# Nanobody swaps against a Methylococcaceae methyltransferase domain

The nanobody covered the end of a helix, nearby loops and adjoining strands on a methyltransferase type 12 domain-containing protein from Methylococcaceae. All structures and binding effects described here came from computation rather than experiment.

Target sequence: MTQLHEPKQDNFFQSWTIYRKIVAANNMFHEQIYADVKQLLQQQTDDFSLLDLGCGDAACLAPVLRDVAINAYTGVDLSAPALALAAENLSALSCPIQLELNDLLSFMQQQQHQYDVIFSSFALHHLSHALKAQFFQAARQSLATHGVLLLIDTFREPNEALPNYLSAYCKWINNDWIGVSAEEKALACQHIIDNDIPETLADTEQLAEQAGFAQCQEISNYRWHKVLLLSN

Starting nanobody: QVQLQESGGGLVQPGGSLRLSCAASGSISGIIAEGWYRQPPGKQREWVATIKMFGITNYADSVKGRFAISRDNAKNTVYLQMNDLKPEDTAVYYCNAEQRDDSSWGQGTQVTVSS

Co-folded model of the target and the binder:
């Protein structure tokens, strides 16, 4: 059975190098975002399980998880090299770690375990509108009683058409990103133009509501990038 | 078993405020949600407010904007701040604690809002 959606999988190591430079320079606010995530997860004093959808190398999340009451981690990603790096980055955790080479929608739809936290960072905006609806439906069904979906992603501004978003985002990359070359900026822009289809927040809230989420709370916002907490 | 003890009920005039407390003791690990329910005179018990994992709160429509639920983890105590009280808020208020396989209830505290 084929996957419902696959991200572009050419040169993993070139793309990974660019990604790590973007994160290291804090061009997409990872420091602030993951501080917000840590503060939120630290509010829970009893143990919780976590499903990490599109986990990549888990490099940003792993340090956060060392300081919270996690008792089981499951990561899902399409990239075997990324999962190998994730295993290394997660090695300091004392809880069971499960890494799955799979499509995140297929994984959720084919498994019966329920999680206290479902975490998704910069994976949703690659999905078509129809696949985003399936994402929220599968996530809602995979949540344990009183579980939460913690969603980090990009969102278009109100009334911002997709072409305008793509143009504005690429202008931001070219003018404001540091620690990456002009060639690396051009590659990042081409990736976004080819692959990124973010919704507005309002449309995302509607998809989540239709899937049965009772609340969608914006925890923080950094330009187009938001931390959202969704619950039943 | 979790033991729950409510306090803070009483008589108040319409428009007044009360703060209910629910202290939890016993086997308190594993609580995933805590909440308040109420039973008006001659009616069935109805849900009022819940505080869940990660501090997420939910409210019945009849109390939104007037009531606030909060939790002090150091004291194992959940509070219900009730503002702008109305005669229809008159009820016995019960605290509830939910664990994954069980739930526990307090004995209740009376709130009376007299016109």
């Amino acid at each position: 059975m084929t996957q419902l959606h696959e991200p572009k999988q050419d040169n993993f190591f070139q793309s990974w190098t660019i990604y790590r430079k973007i994160v290291a320079a804090n061009n997409m606010f990872h420091e602030q975002i993951y501080a917000d995530v840590k503060q939120l997860l630290q509010q829970q004093t009893d143990d919780f399980s976590l499903l990490d959808l599109g986990c990549g190398d888990a490099a940003c999340l792993a340090p956060v998880l060392r300081d919270v009451a996690i008792n089981a981690y499951t990561g899902v990603d399409l990239s075997a090299p990324a999962l190998a790096l994730a295993a290394e980055n997660l090695s300091a955790l004392s809880c069971p770690i499960q890494l799955e080479l799979n499509d995140l929608l297929s994984f959720m739809q084919q498994q019966q375990h329920q999680y206290d936290v479902i975490f998704s960072s910069f994976a949703l905006h690659h999905l078509s509108h129809a696949l985003k609806a399936q994402f929220f439906q599968a996530a809602r069904q995979s949540l344990a009683t009183h579980g939460v979906l913690l969603l980090i992603d990009t969102f278009r501004e109100p009334n911002e058409a997709l072409p305008n978003y793509l143009s504005a985002y690429c202008k931001w990359i070219n003018n404001d990103w540091i620690g990456v070359s002009a060639e690396e900026k051009a590659l990042a822009c081409q990736h976004i133009i080819d692959n990124d289809i973010p919704e507005t927040l309002a449309d995302t809230e509607q998809l989540a509501e239709q899937a049965g989420f009772a609340q969608c709370q914006e925890i923080s916002n950094y330009r187009w990038h938001k931390v959202l907490l969704l619950s039943n | 078993q979790v033991q729950l003890q409510e306090s803070g009920g009483g008589l108040v005039q319409p428009g007044g405020s009360l703060r209910l407390s629910c202290a939890a003791s016993g086997s308190i690990s594993g609580i995933i949600a805590e909440g308040w329910y109420r039973q008006p005179p001659g009616k069935q018990r109805e849900w009022v407010a819940t505080i869940k994992m990660f501090g997420i709160t939910n409210y019945a429509d009849s109390v939104k904007g007037r009531f606030a639920i909060s939790r002090d983890n150091a004291k194992n105590t959940v509070y219900l701040q009730m503002n702008d009280l109305k005669p229809e808020d008159t009820a016995v208020y019960y605290c509830n604690a939910e664990q994954r396989d069980d739930s526990s209830w307090g004995q209740g505290t009376q709130v009376t809002v007299s016109s």

Numbering is sequential along each chain, without an antibody scheme. Every swap was in the nanobody, and each mutant was built from and compared with the template, the best design up to that point.

## Ser29→Pro/Arg100→Leu

This mutant was predicted to weaken binding greatly. In CDR3, Arg100 had formed a salt bridge with target Asp116, which leucine cannot make, while Ser29 in CDR1 had only grazed target Asp46. The mutant had no reliable pose, so the lost charge and a proline-stiffened loop both remained possible causes.

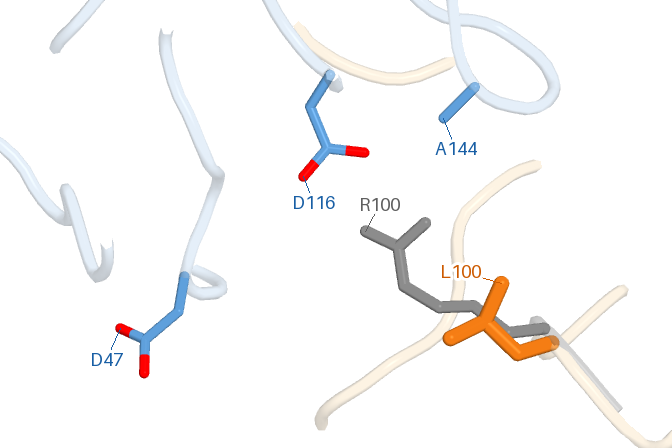
Arg100→Leu, overlaid on the template's pose near target Asp47 and Asp116, with the old side chain gray, the new one orange and target residues blue. The close-ups each come from a single predicted structure, whose polar contacts are dashed; a bond that most other predictions lack is treated as absent in the text.

## Gly30→Ser/Ile32→Met/Phe54→Trp/Ile56→Thr

Predicted binding was sharply reduced, and no dependable complex emerged. In CDR2, Phe54 had nestled among target Leu41, Gln44, Phe48, Val117 and Val148, and Ile56 against Val148, Leu229 and Ser231. Tryptophan may have been too bulky for this largely nonpolar patch, or threonine too polar. The CDR1 swaps also altered contact residues: Gly30 had hydrogen-bonded to target Asp46 through its backbone, and Ile32 had touched Thr145 and His146.

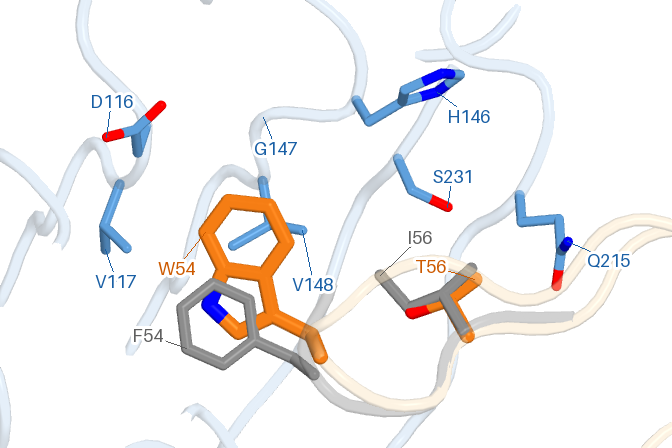
Phe54→Trp and Ile56→Thr, overlaid on the template's pose near target Val117, Val148 and Ser231.

## Ile28→Thr/Ile56→Val

The pair was expected to enhance affinity, and it became the template. Thr28 in CDR1 brushed target Asp46 as lightly as isoleucine had. Val56, shorter by a carbon, kept target Ser231 but lost Val148 and Leu229. The contacts did not explain the gain, and neither swap was tested alone.

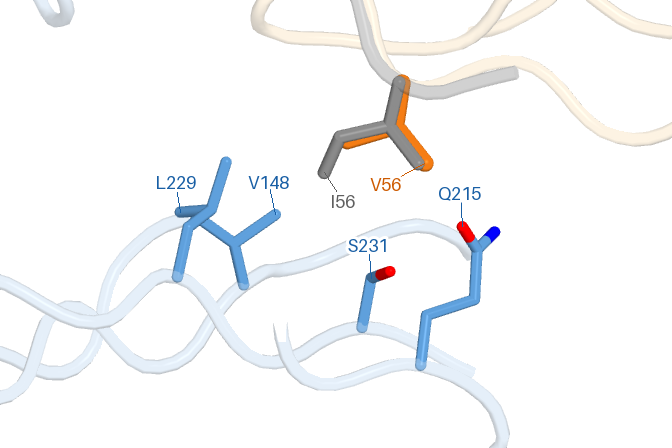
Ile56→Val beside target Val148, Leu229 and Ser231.

## Ile31→Leu/Phe54→Tyr/Asn58→Asp/Glu98→Tyr

Together these swaps were predicted to destabilize the complex severely, leaving its geometry uncertain. Tyrosine added a hydroxyl to Phe54, potentially costly among nonpolar neighbours, and replacing Glu98 in CDR3 removed the carboxylate that had hydrogen-bonded to target His146. Ile31 had bonded to target Asp46 through its backbone, while Asn58 had been peripheral.

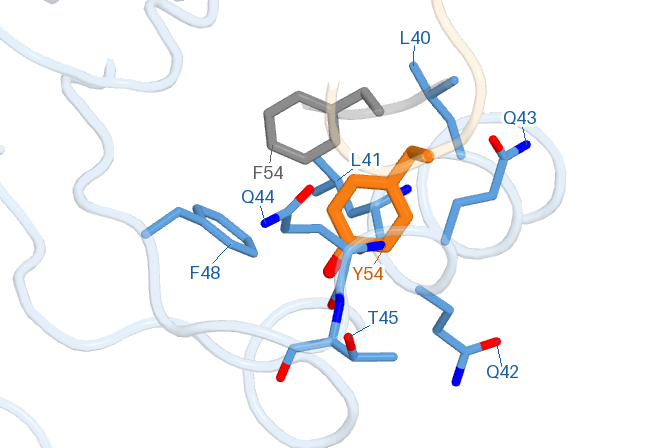
Phe54→Tyr, overlaid on the template's pose near target Leu41, Gln44 and Phe48.

## Ala33→Leu/Arg100→Asn

A large loss of affinity was expected for this mutant, which found no convincing pose. Ala33 in CDR1 had rested against target His146, where leucine may not have fitted. Asparagine, short and neutral, could not reproduce Arg100's salt bridge to target Asp116.

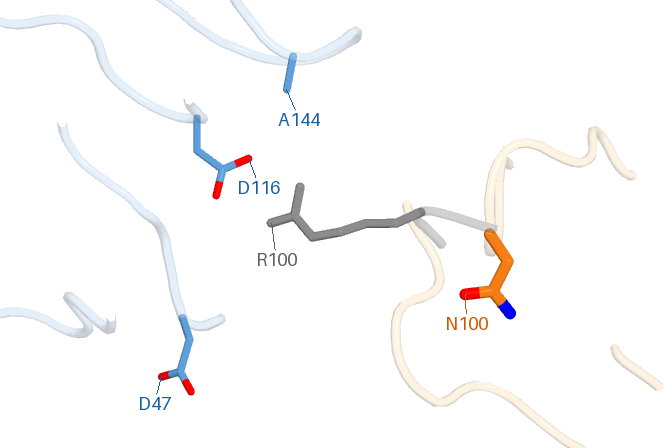
Arg100→Asn near target Asp47, Asp116 and Ala144.

## Gly30→Ala/Ile32→Leu/Phe54→Leu/Gly55→Val

This combination was predicted to diminish binding greatly, with no trustworthy placement on the target. The leucines kept positions 32 and 54 nonpolar but changed their shapes. Both Gly30, bonded to target Asp46, and Gly55, skimming Gln43, gained side chains. Glycine permits backbone angles that other residues resist, so loop strain was one possible cause.

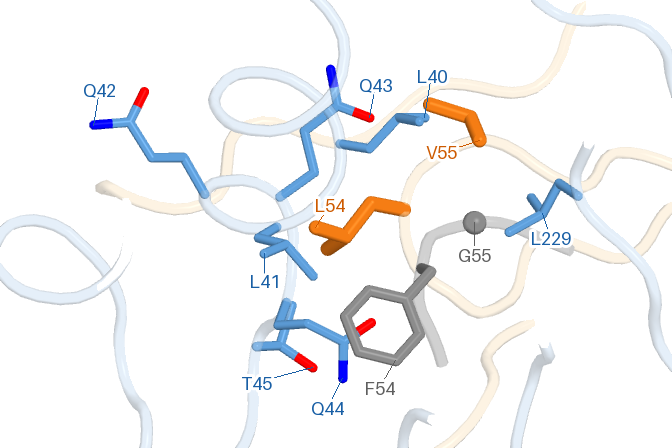
Phe54→Leu and Gly55→Val near target Leu41, Gln43 and Gln44.

## Ser29→Arg/Phe54→Met/Thr57→Ile/Asn58→Leu

Predicted binding was much reduced, and the pose was unresolved. Flexible methionine may have filled the nonpolar patch less well than Phe54's ring. Thr57 had hydrogen-bonded to target Gln215 through its backbone, a bond isoleucine could in principle keep. Ser29 and Asn58 had made only glancing contact, though their replacements could still have mattered.

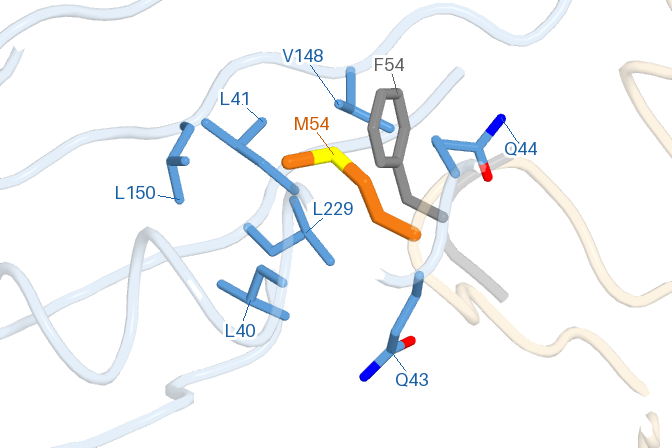
Phe54→Met near target Leu41, Val148 and Leu229.

## Phe54→Tyr/Arg100→Tyr

The two tyrosines were predicted to weaken binding drastically, and no credible pose remained. One brought a hydroxyl toward the nonpolar patch, and the other removed the charge paired with target Asp116. Either could have been responsible.

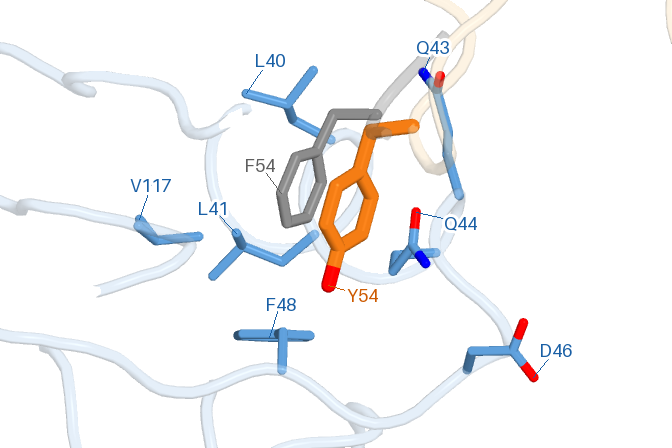
Phe54→Tyr, overlaid on the template's pose near target Leu41, Phe48 and Val117.

## Ser29→Gly/Ile31→Ser/Lys52→Arg/Phe54→Leu

Predicted binding was essentially unchanged, so the template was kept. Leu54 retained most of phenylalanine's neighbours, trading target Phe48 for Leu229, while nanobody Met53 picked up Phe48 and Val117. An aromatic ring was therefore dispensable in this setting.

Arg52 in CDR2, like lysine, lay against target His146 and hydrogen-bonded to Asn232. Ser31 kept the backbone bond to target Asp46, and Gly29 stayed marginal. However, Gly30 lost its bond to Asp46, and nanobody Glu34 came close to that like charge, perhaps offsetting any gains.

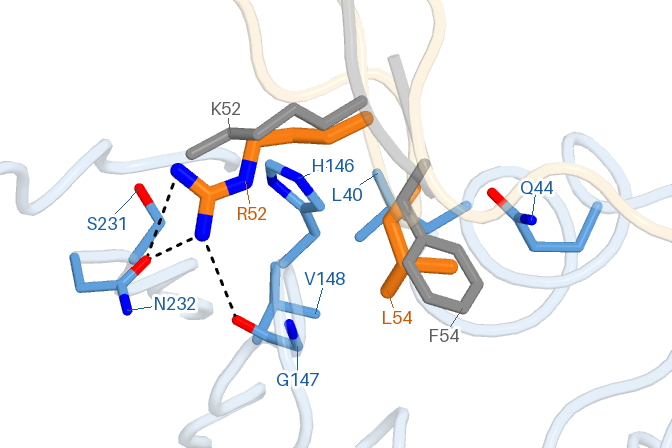
Phe54→Leu and Lys52→Arg with target Gln44, His146, Val148 and Asn232.

## Ala33→Gly/Phe54→Leu

This pair was expected to reduce affinity heavily and gave no reliable complex. Glycine removed the methyl group that had met target His146 and may have loosened CDR1. The previous mutant's tolerance of Leu54 cast suspicion on Gly33, although leucine might have depended on its companion swaps there.

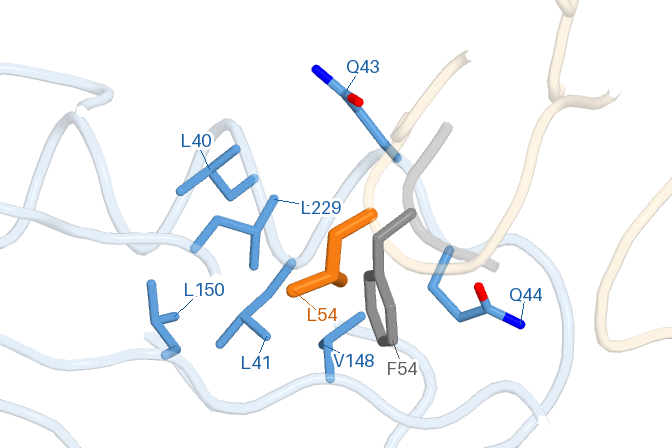
Phe54→Leu near target Leu41, Gln44 and Val148.

## Gly30→Arg/Lys52→Ser/Asn58→Ser/Gln99→Arg

These swaps were predicted to boost binding, and the mutant became the template. Where glycine had offered a backbone hydrogen bond, Arg30 lay against target Asp46 and formed a salt bridge, a good match for this acidic loop. Ile31's backbone bond moved from Asp46 to target Thr45, and Met53 gained both packing and a backbone-to-backbone bond with Thr45.

Ser52 gave up lysine's bond to target Asn232 and most of its contact with His146. Ser58 stayed peripheral, and position 99 had no lasting contact before or after. The salt bridge was a plausible contributor, but no swap was isolated.

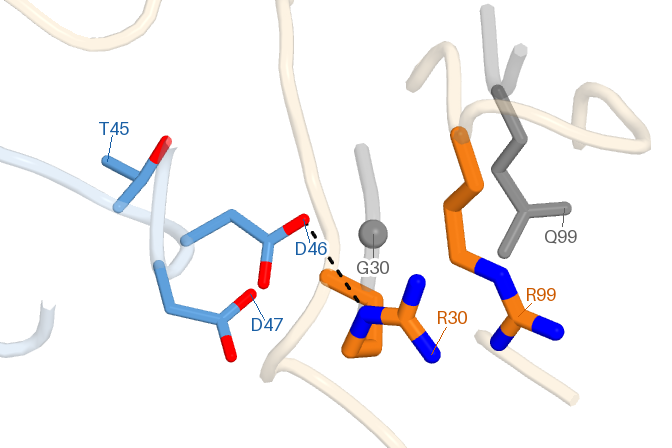
Gly30→Arg and Gln99→Arg, with target Thr45, Asp46 and Asp47.

## Arg30→Gly/Val56→Ile

Restoring these starting residues was predicted to diminish binding substantially. Gly30 regained its backbone bond to target Asp46, but the salt bridge vanished, as did Met53's contacts with target Thr45 and Asp46. Val56 had by now settled against target Leu229; isoleucine kept that contact and added Ser231. The losses along the acidic loop suggested a role for Arg30, though Ile56 could have shared the blame.

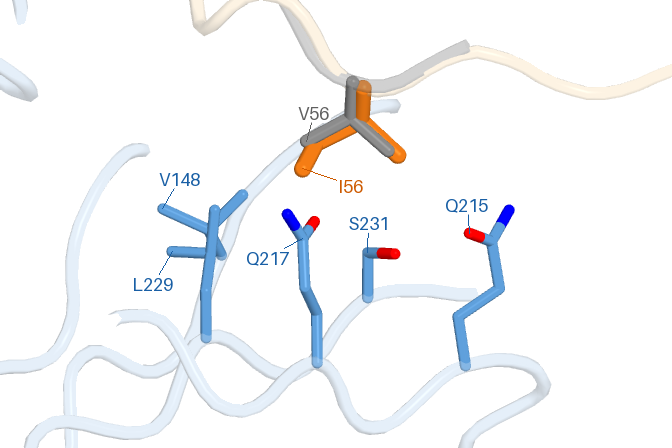
Val56→Ile beside target Val148, Leu229 and Ser231.

## Ile32→Ser/Val56→Ile/Ser58→Asn/Asp102→Glu

For this mutant, predicted binding was greatly reduced, with no well-defined pose. Small, polar serine removed most of the side chain that Ile32 had laid against target His146, a plausible cause. Ile56 again added bulk beside target Leu229. Ser58 had only skimmed target Gln215, and Asp102 in CDR3 had made no persistent contact.

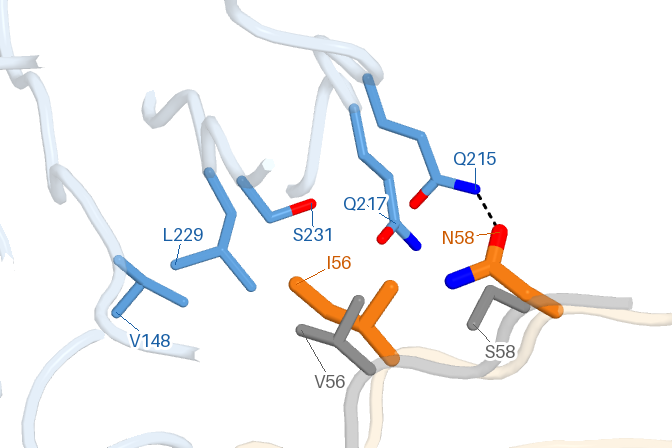
Val56→Ile and Ser58→Asn near target Gln215, Leu229 and Ser231.

## Ile32→Val/Arg100→Ser

The pair was predicted to destabilize the complex strongly, and its placement was uncertain. In this template, Arg100 had formed salt bridges with target Asp46 and Asp116 and hydrogen-bonded to the Asp47 backbone. Serine had neither the charge nor the reach to do so. That seemed the likelier cause, although valine also shortened the side chain facing target His146.

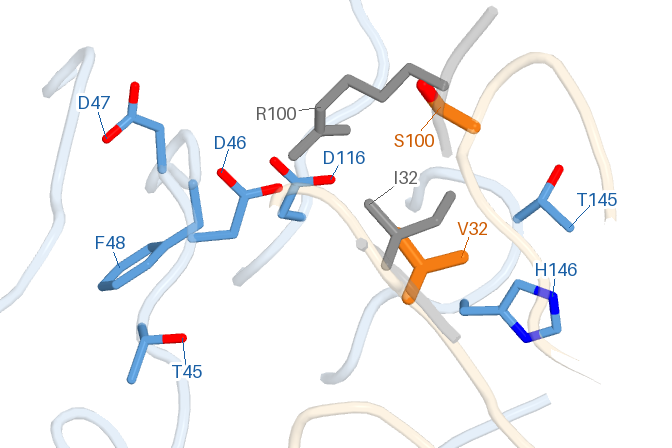
Arg100→Ser and Ile32→Val near target Asp46, Asp116 and His146.

## The resulting design and the target's preferences

The best design carried Ile28→Thr/Gly30→Arg/Lys52→Ser/Ile56→Val/Asn58→Ser/Gln99→Arg. Its predicted binding was greatly improved over the start, with moderate confidence in the modelled interface.

Final nanobody: QVQLQESGGGLVQPGGSLRLSCAASGSTSRIIAEGWYRQPPGKQREWVATISMFGVTSYADSVKGRFAISRDNAKNTVYLQMNDLKPEDTAVYYCNAERRDDSSWGQGTQVTVSS

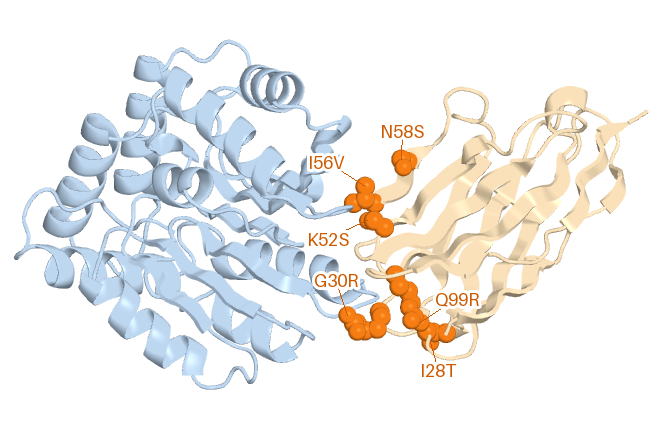
The whole final complex, with the target pale blue, the nanobody pale orange and side chains differing from the start as orange spheres.

The predictions favored long, positive side chains facing target Asp46 and Asp116, supplied by nanobody Arg30 and Arg100. They favored a nonpolar residue at 54 for the patch around target Leu41, Val117 and Val148: phenylalanine, with leucine tolerated in one setting. Compact Val56 lay against target Leu229, while Ile32, Ala33 and the hydrogen-bonding Glu98 met target His146.

Backbone bonds also carried the modelled interface, from Ile31 and Met53 to the target's Gln44–Thr45 stretch and from Thr57 to Gln215. In the framework, Arg71 touched target Thr45 and Asn73 bonded to the Gln43 backbone.

The predictions argued against neutral residues at 100, replacing Ile32 or Ala33, removing Arg30, and putting tyrosine, tryptophan or methionine at 54. Because every mutant combined swaps, these position-by-position preferences remained inferences.